The target, a response regulator from an Oceanospirillaceae bacterium (possibly one domain of it): MKRSVLIIDDDQFTVEAAREMLAPYYKLFFAIEAKTGLNIALRHKPDLILLDLKMPKLGGFEFIEAYRKAADDEMPFIVMSAHTSDEMKHRADELGVLYFIEKPLNATFLPLAIEAIFEGLDLQKQQGISSKQ

The starting binder, a nanobody of 123 residues, numbered sequentially along its chain: QVQLVESGGGLVQAGGSLRLSCAASESISSFGAMGWFRQAPGPEREFVATIWSSGSNTYYRNSVKGRFTISRDNAKNTVYLQMNNMKPEDTAVYYCAASHVPALINLRYYNYWGQGTQVTVSS

Predicted starting complex, target first:
């Protein structure tokens, strides 16, 4: 059974690019609004959420906070941003974000990065590799 | 041409500490992951620890967790492995490695490797 990825970004061009890059490998869910994304995440419990930080009404960090309040699981989040700062990285660490990806999305990098992340998550379950987060 | 240069290896008594350094010729923030692997006499390099470029995500082989700490200093382009409470079983050549993606234990993702530094733990 294919792993599932939920992509949340208000930019439809970014969503379509991610679809083209990832659809060969994963079952995909999409949202262009944070509220829709939250409903999909809670209902379908994807294996990974790829989440834009800058969205109208509810930003990406606020989305993660909302998800953590509504669910008692260890949902893996990867955030997307056009700009990365030390402050954003620190905030992401506090929220348990797994990784940052800079936009624009790269067709060679993104599928390979997600593959590596899923492999790492599987190995943590099987071989006693531990996070010190 | 990315170059990784390890230093800090040597001889230490059991229970002692060493700090390994890995200096990169490029910004370490441009790699998805950097990590440490080790090889005792035998055919395969074994995962020790990995740190990802974003966040403070660090991962350890269970046998070293609580004793070893991986960290990075982006300003110095350097990744460190602080090895405390060392045991004879930790004796190995330690290799620094870097990956374009956020890799963990699978060697196929690590594109760049240092020359290795010998660590010997006497009992």

The site combined a strand of the target, carrying Y99 and F100, with the helical surface from F109 to Q127. On the strand's other side lay V97, L98 and the helical residues K89, A92 and D93. The binder began with CDR2 along the strand, CDR3 across the helical surface, and several framework residues against the target's tail. All structures and binding outcomes here came from computational prediction, and none was tested in an assay. Each round changed the best design so far, called the baseline, and was compared with it.

Round 1 made the change G32S in CDR1, where the glycine had grazed the target's Y99. Predicted affinity decreased, and the starting design remained the baseline. The serine lay against Y99 and hydrogen-bonded to it, and the binder's R108 gained a salt bridge to the target's E119, while its Y59 lost the target's Q124. These contacts did not readily explain the result: an added hydrogen bond need not be a net gain.

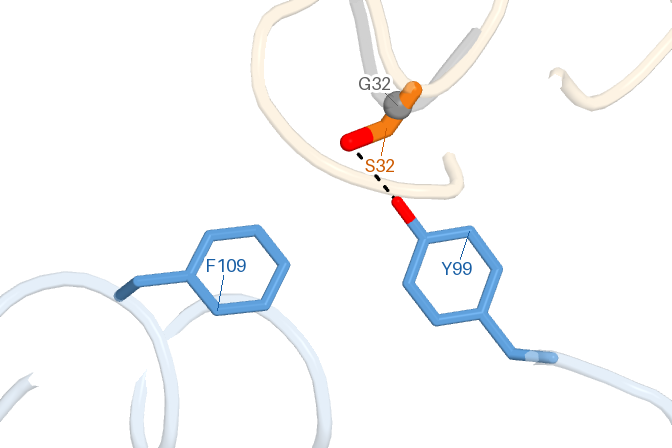
G32S near the target's Y99 and F109, with the old side chain in gray, the new one in orange and target residues in blue. Only one of the repeated predictions is pictured each time, with dashes for its possible hydrogen bonds; the discussion ignores those that don't recur across predictions.

Round 2 tried G32R/Y59G/A103L. G32 and A103 had only brushed the target's Y99 and A116, whereas Y59 in CDR2 had rested on its Q124, I129 and S131. Predicted affinity decreased sharply. The variant could not be placed reliably on the target. Losing the tyrosine ring or crowding the two small positions might have been responsible.

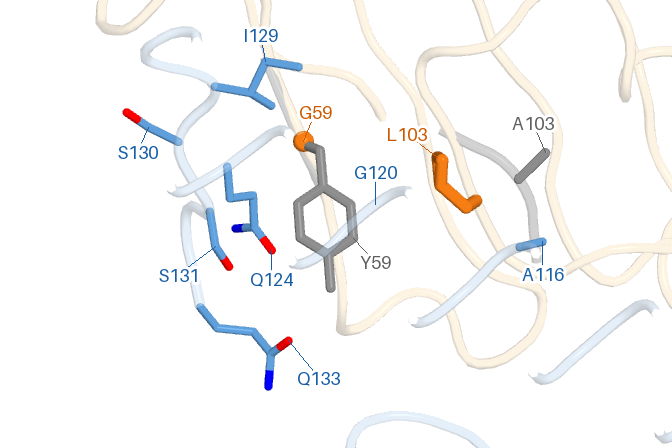
Y59G and A103L, overlaid on the earlier design's pose, with target residues including A116, Q124 and I129.

Round 3 altered CDR3 with I105L/L107P/Y109N. I105 had lain against the target's L123 and I129, and L107 had no lasting contact. The binder's Y109 had hydrogen-bonded to the target's E115 and leaned on A116. The changes were expected to enhance affinity, and the variant became the baseline. None of the new residues made more than slight contact, but the pose shifted. The binder's F47 moved from the target's I129 to L123, W52 from L98 to A116, and Y59 from S131 to G120. The benefit probably came from seating these aromatic rings on the helical surface, though no single change could be credited.

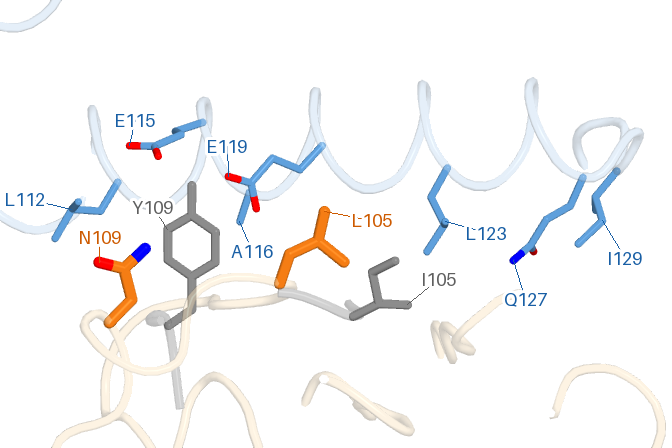
Y109N and I105L beside target residues including E115, E119 and L123.

Round 4 introduced G32P/S54M/H100R. S54 in CDR2 had touched the target's Y99 and F100 and hydrogen-bonded to the F100 backbone. G32 and H100 had lightly contacted the target's Y99 and F109, respectively. Predicted affinity increased, so all three changes were carried forward. P32 and R100 stayed peripheral, while M54 gave up the hydrogen bond and reached the target's K89 as well as both rings. Wider nonpolar contact was a plausible reason, as was a CDR1 stiffened by proline.

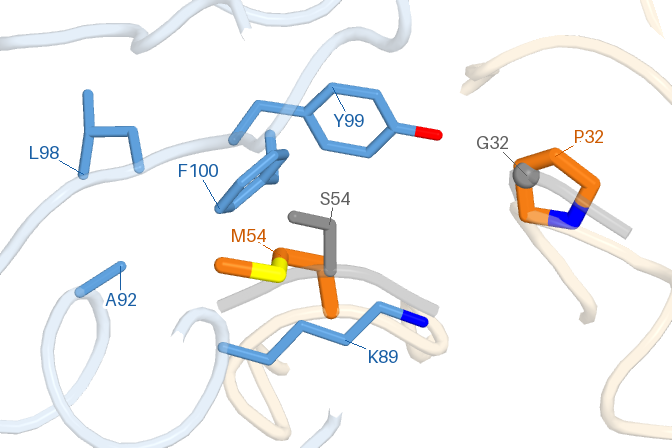
S54M and G32P with target residues including K89, Y99 and F100.

Round 5 tested W52N/P102K/A103S. W52 had covered the target's Y99, A116 and I117, P102 had sat against its Y99, F109 and A113, and A103 had skimmed A116. A large decrease in predicted affinity followed, and no trustworthy pose emerged. Putting polar and charged groups where two rings had met a largely hydrophobic surface probably undermined the center of the interface.

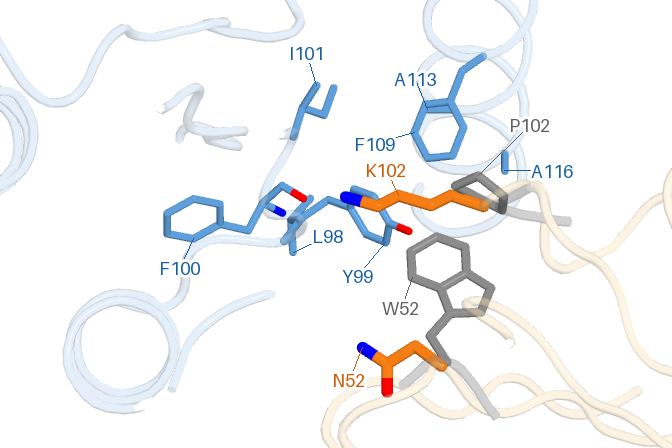
P102K and W52N, overlaid on the earlier design's pose, with target residues including Y99, F109 and A113.

In round 6 the changes were P32N/Y59I/A103G. Y59 had lain over the target's G120 and Q124, while P32 and A103 were marginal contacts of its Y99 and A116. The set was expected to reduce affinity greatly. N32 met Y99, but I59 made only faint contacts and G103 no steady one. The pose shifted, with the binder's F47 returning to the target's I129 and W52 leaving A116 and I117 for L98. This partly reversed round 3, suggesting that the seating on the helix mattered.

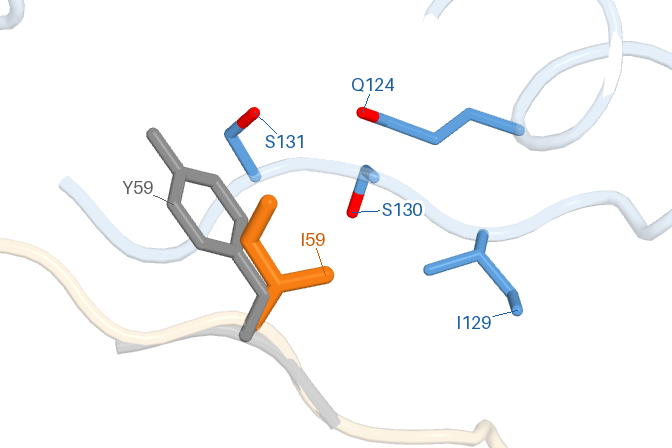
Y59I with the target's Q124, I129, S130 and S131, the old binder overlaid on the new pose.

Round 7 combined M54V/T58S/P102F. M54 had contacted the target's K89, Y99 and F100, T58 had just reached its Q124, and P102 had nestled among Y99, F109 and A113. Predicted affinity fell steeply, and the binding geometry was uncertain. Valine may have been too short, or phenylalanine too bulky for the proline's place.

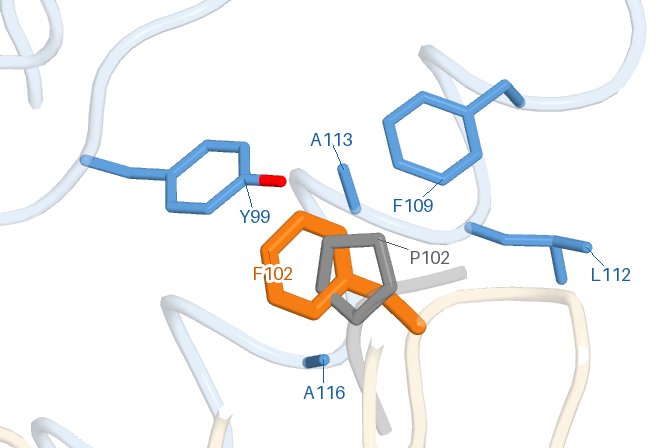
P102F among target residues including Y99, F109 and A113.

Round 8 made a single change in CDR2, G55E, at a glycine just within reach of the target's D93. This was expected to reduce affinity substantially. The glutamate found no stable partner, and the target's F109 lost contact with the binder's V101 while gaining P32. Repulsion from D93 was one possible cause. Another was that the loop needed a backbone conformation that glycine adopts most easily.

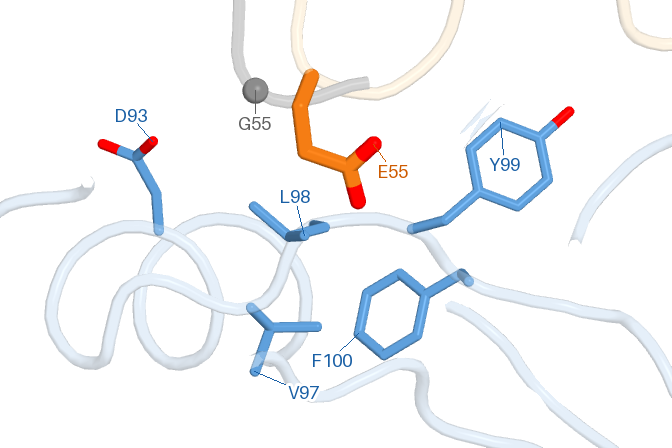
G55E near target residues including D93, V97 and L98.

Round 9 tried M54F, replacing the methionine that had touched the target's K89, Y99 and F100. Predicted affinity increased, and this variant took over as the baseline. The phenylalanine kept those partners and added the target's A92, D93, V97 and L98, while the binder's L104 gained contact with A116. Because the change came alone, the gain could be assigned to it. A broad, rigid ring probably filled the space between strand and helix better than a slender, flexible chain.

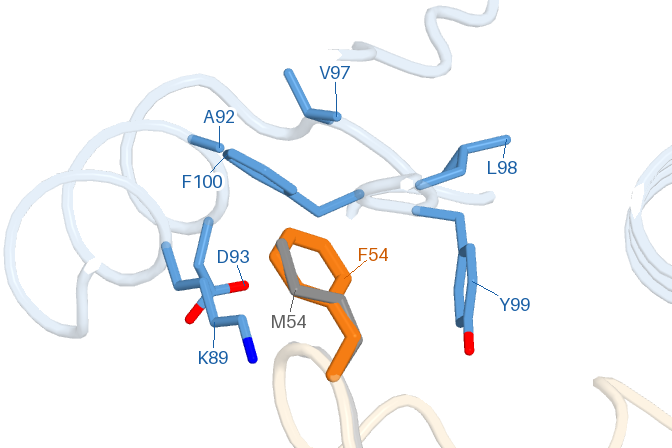
M54F with the target's K89, A92, D93 and V97 through F100.

Round 10 made F54R, exchanging the ring that had spanned this pocket from the target's K89 to F100. Predicted affinity decreased greatly. Arginine formed a salt bridge with the target's D93 but lost the ring's packing, and the binder's L104 came off A116. An ion pair apparently could not repay the loss of buried nonpolar surface.

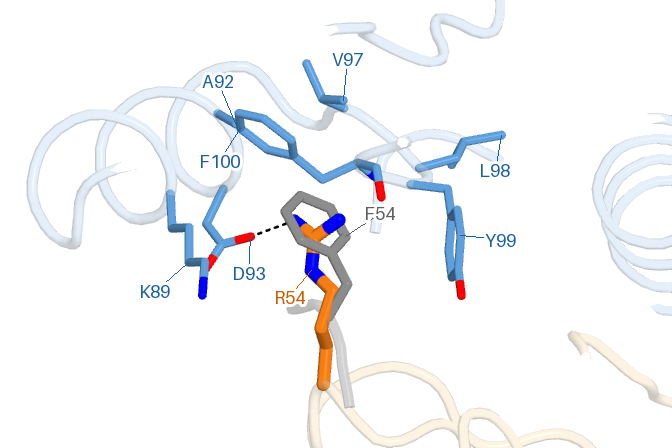
F54R with target residues including D93, Y99 and F100.

Round 11 changed CDR2 with G55F/N57D/Y59K. G55 had bordered the target's D93, N57 had hydrogen-bonded to its L98 backbone, and Y59 had covered G120 and Q124. The combination was expected to reduce affinity severely, and the modelled complex was unreliable. Losing the glycine, the amide or the aromatic ring could each have contributed.

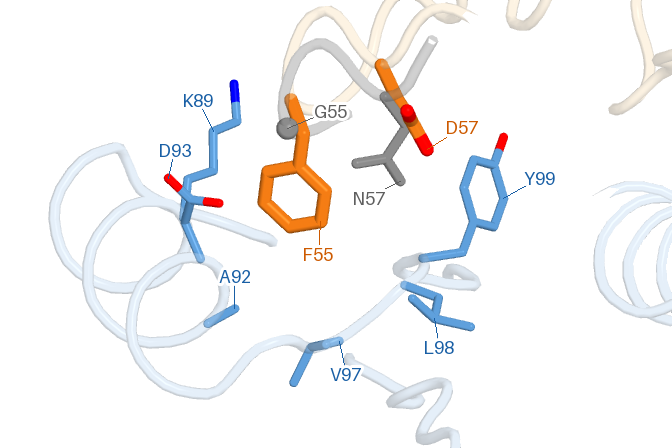
G55F and N57D near target residues including D93, V97 and L98.

Round 12 tested N57Q/Y59N/L104T. N57 and Y59 had held the same contacts, and L104 in CDR3 had rested on the target's A116 and E119. There was a large drop in predicted affinity. Q57 touched the target's L98 without the hydrogen bond, N59 met L123 and hydrogen-bonded to Q124, and T104 bonded to the A116 backbone. The binder's L105 lost its backbone hydrogen bond to the target's E119. The new polar contacts seemed poor replacements for those given up.

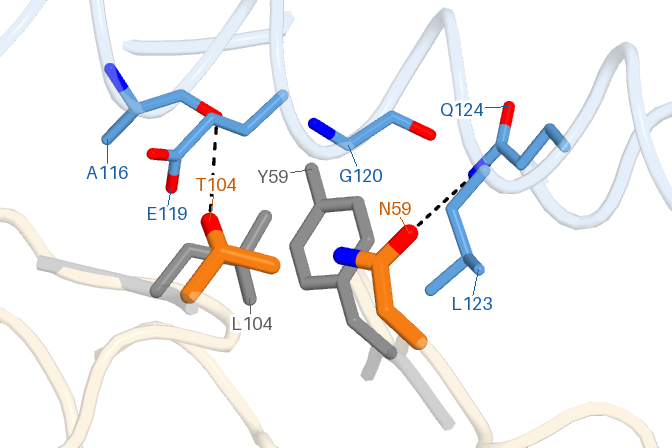
L104T and Y59N along the target's A116, E119, G120, L123 and Q124.

Round 13 brought P32S/F54S/L105A. P32 had skirted the target's Y99 and F109, F54 had filled its pocket, and L105 had lain against the target's E119, hydrogen-bonding to it through the backbone. Predicted affinity decreased steeply. S32 hydrogen-bonded to the target's Y99 and S54 to the F100 backbone, while A105 kept only the backbone bond. Emptying most of the pocket was a likely cost, consistent with round 10.

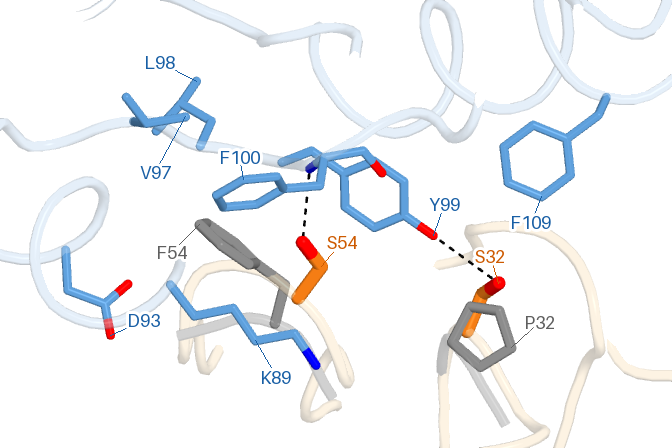
F54S and P32S with target residues including K89, Y99, F100 and F109.

Round 14 applied L104F/L105F/N106D to CDR3. L104 had contacted the target's A116 and E119, L105 had both touched and bonded to E119, and N106 had grazed it. These changes were expected to reduce affinity markedly, and no dependable pose was found. The rings may have crowded the helix, and the aspartate may have been repelled by E119.

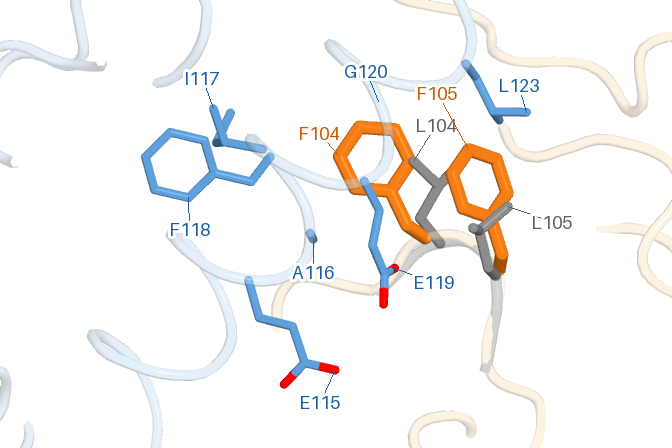
L104F and L105F, overlaid on the earlier design's pose, with target residues including A116, E119 and L123.

Round 15 tried P32I/F54I/P102Y. P32 had been at the edge of the target's Y99 and F109, F54 in the pocket, and P102 against Y99, F109 and A113. Predicted affinity decreased. I32 had no steady partner, and I54 retained only the target's F100. Y102 hydrogen-bonded to the F100 backbone but lost the target's F109, and the binder's V101 lost L112. All three new residues had sizable nonpolar surfaces, so shape probably mattered as well as hydrophobicity.

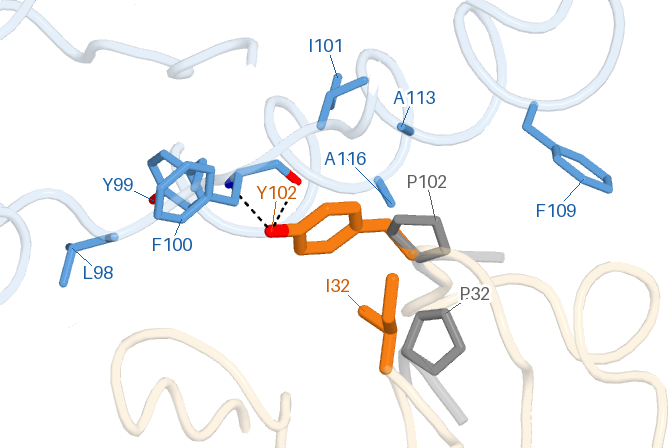
P102Y and P32I with target residues including Y99, F100, F109 and A113.

Round 16 made L104Q alone, at the leucine lying on the target's A116 and E119. The change was expected to reduce affinity greatly. Glutamine kept both contacts, added G120 and hydrogen-bonded to the A116 backbone, but the binder's L105 lost its backbone bond to E119. The same trade had accompanied threonine in round 12, suggesting that a polar residue here disturbed the loop's fit.

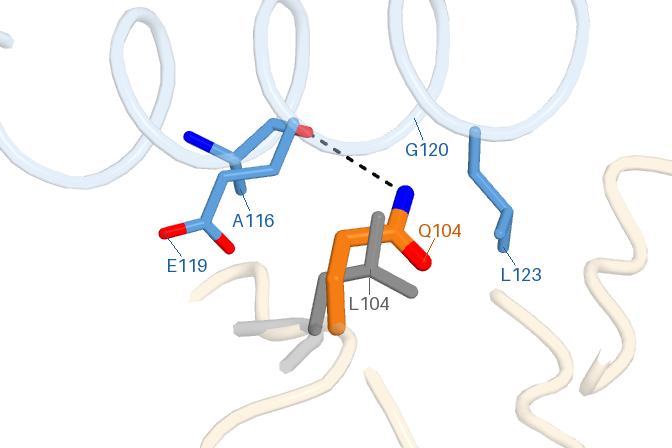
L104Q against the target's A116, E119, G120 and L123.

Round 17 combined N57D/V101P/L105M. N57 had bonded to the target's L98 backbone, V101 had touched its F109 and L112, and L105 had engaged E119. Predicted affinity was much lower. P101 and M105 preserved the old contacts, and M105 added the target's L123, but D57 lost the hydrogen bond. Aspartate lacks asparagine's donor group, which offered one explanation, although proline could also have strained CDR3.

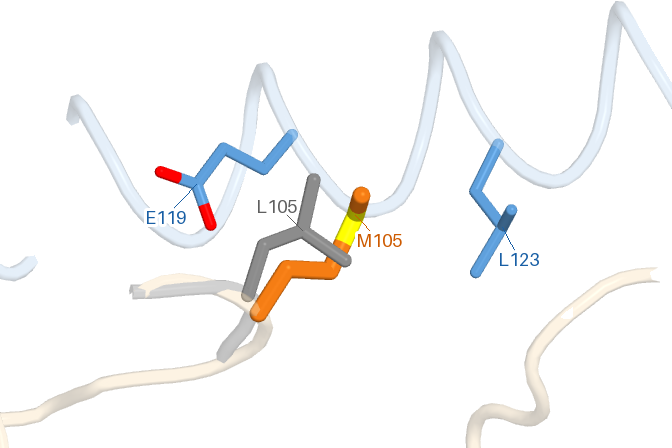
L105M beside the target's E119 and L123.

Round 18 tested F54V/N57F/R100L. F54 had occupied the pocket, N57 had bonded to the target's L98 backbone, and R100 had only brushed its F109. Predicted affinity decreased sharply, and the variant's position on the target was unresolved. Giving up both the pocket-filling ring and the nearby hydrogen bond probably loosened CDR2.

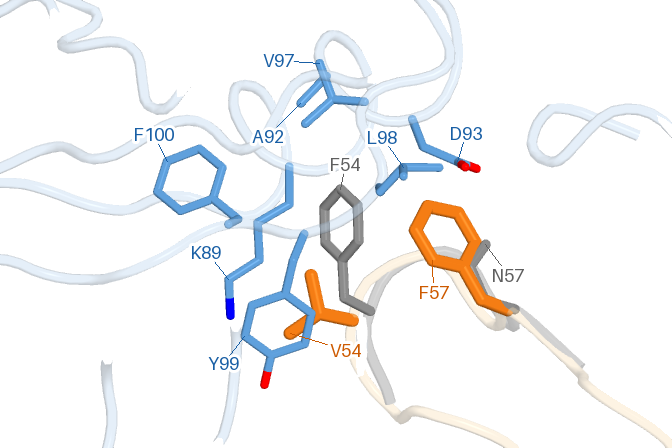
F54V and N57F, overlaid on the earlier design's pose, with target residues including K89, L98, Y99 and F100.

The best design overall came from round 9 and carried G32P/S54F/H100R/I105L/L107P/Y109N. Its interface was confidently modelled, and its predicted affinity was far above that of the start.

Its sequence: QVQLVESGGGLVQAGGSLRLSCAASESISSFPAMGWFRQAPGPEREFVATIWSFGSNTYYRNSVKGRFTISRDNAKNTVYLQMNNMKPEDTAVYYCAASRVPALLNPRNYNYWGQGTQVTVSS

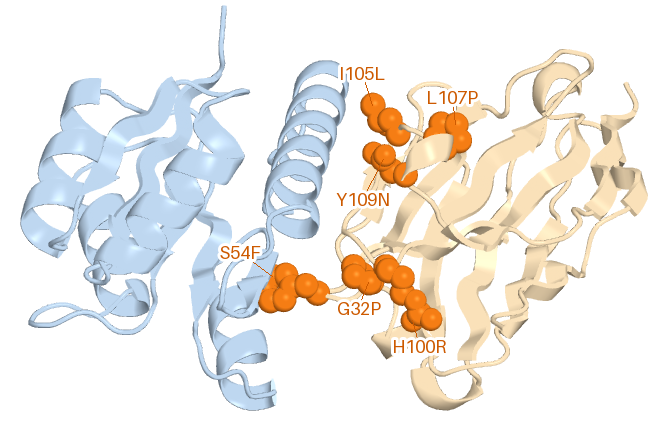
The final complex, with the target in pale blue, the binder in pale orange and side chains that differ from the start as orange spheres.

Against this target, the predictions favored phenylalanine at binder position 54, filling the pocket between the target's K89, A92 and D93 and its V97 through F100. They also favored glycine at 55 and leucine at 104, over the target's A116 and E119. Single changes supported each of these preferences.

Evidence for the rest came from combined changes or from contacts alone. The binder's aromatic W52, Y59 and F47 covered the target from Y99 across A116, I117, G120, L123 and Q124, and the compact, nonpolar V101 and P102 met the patch around its F109. Polar anchors came from the binder's N57 to the target's L98 backbone, from the L105 backbone to E119, and from Y60 and N62 to Q127. The predictions argued against small, beta-branched or charged residues at 54, an acid at 55 and polar side chains at 104, and more broadly against giving up well-fitted nonpolar contact for a new hydrogen bond or salt bridge.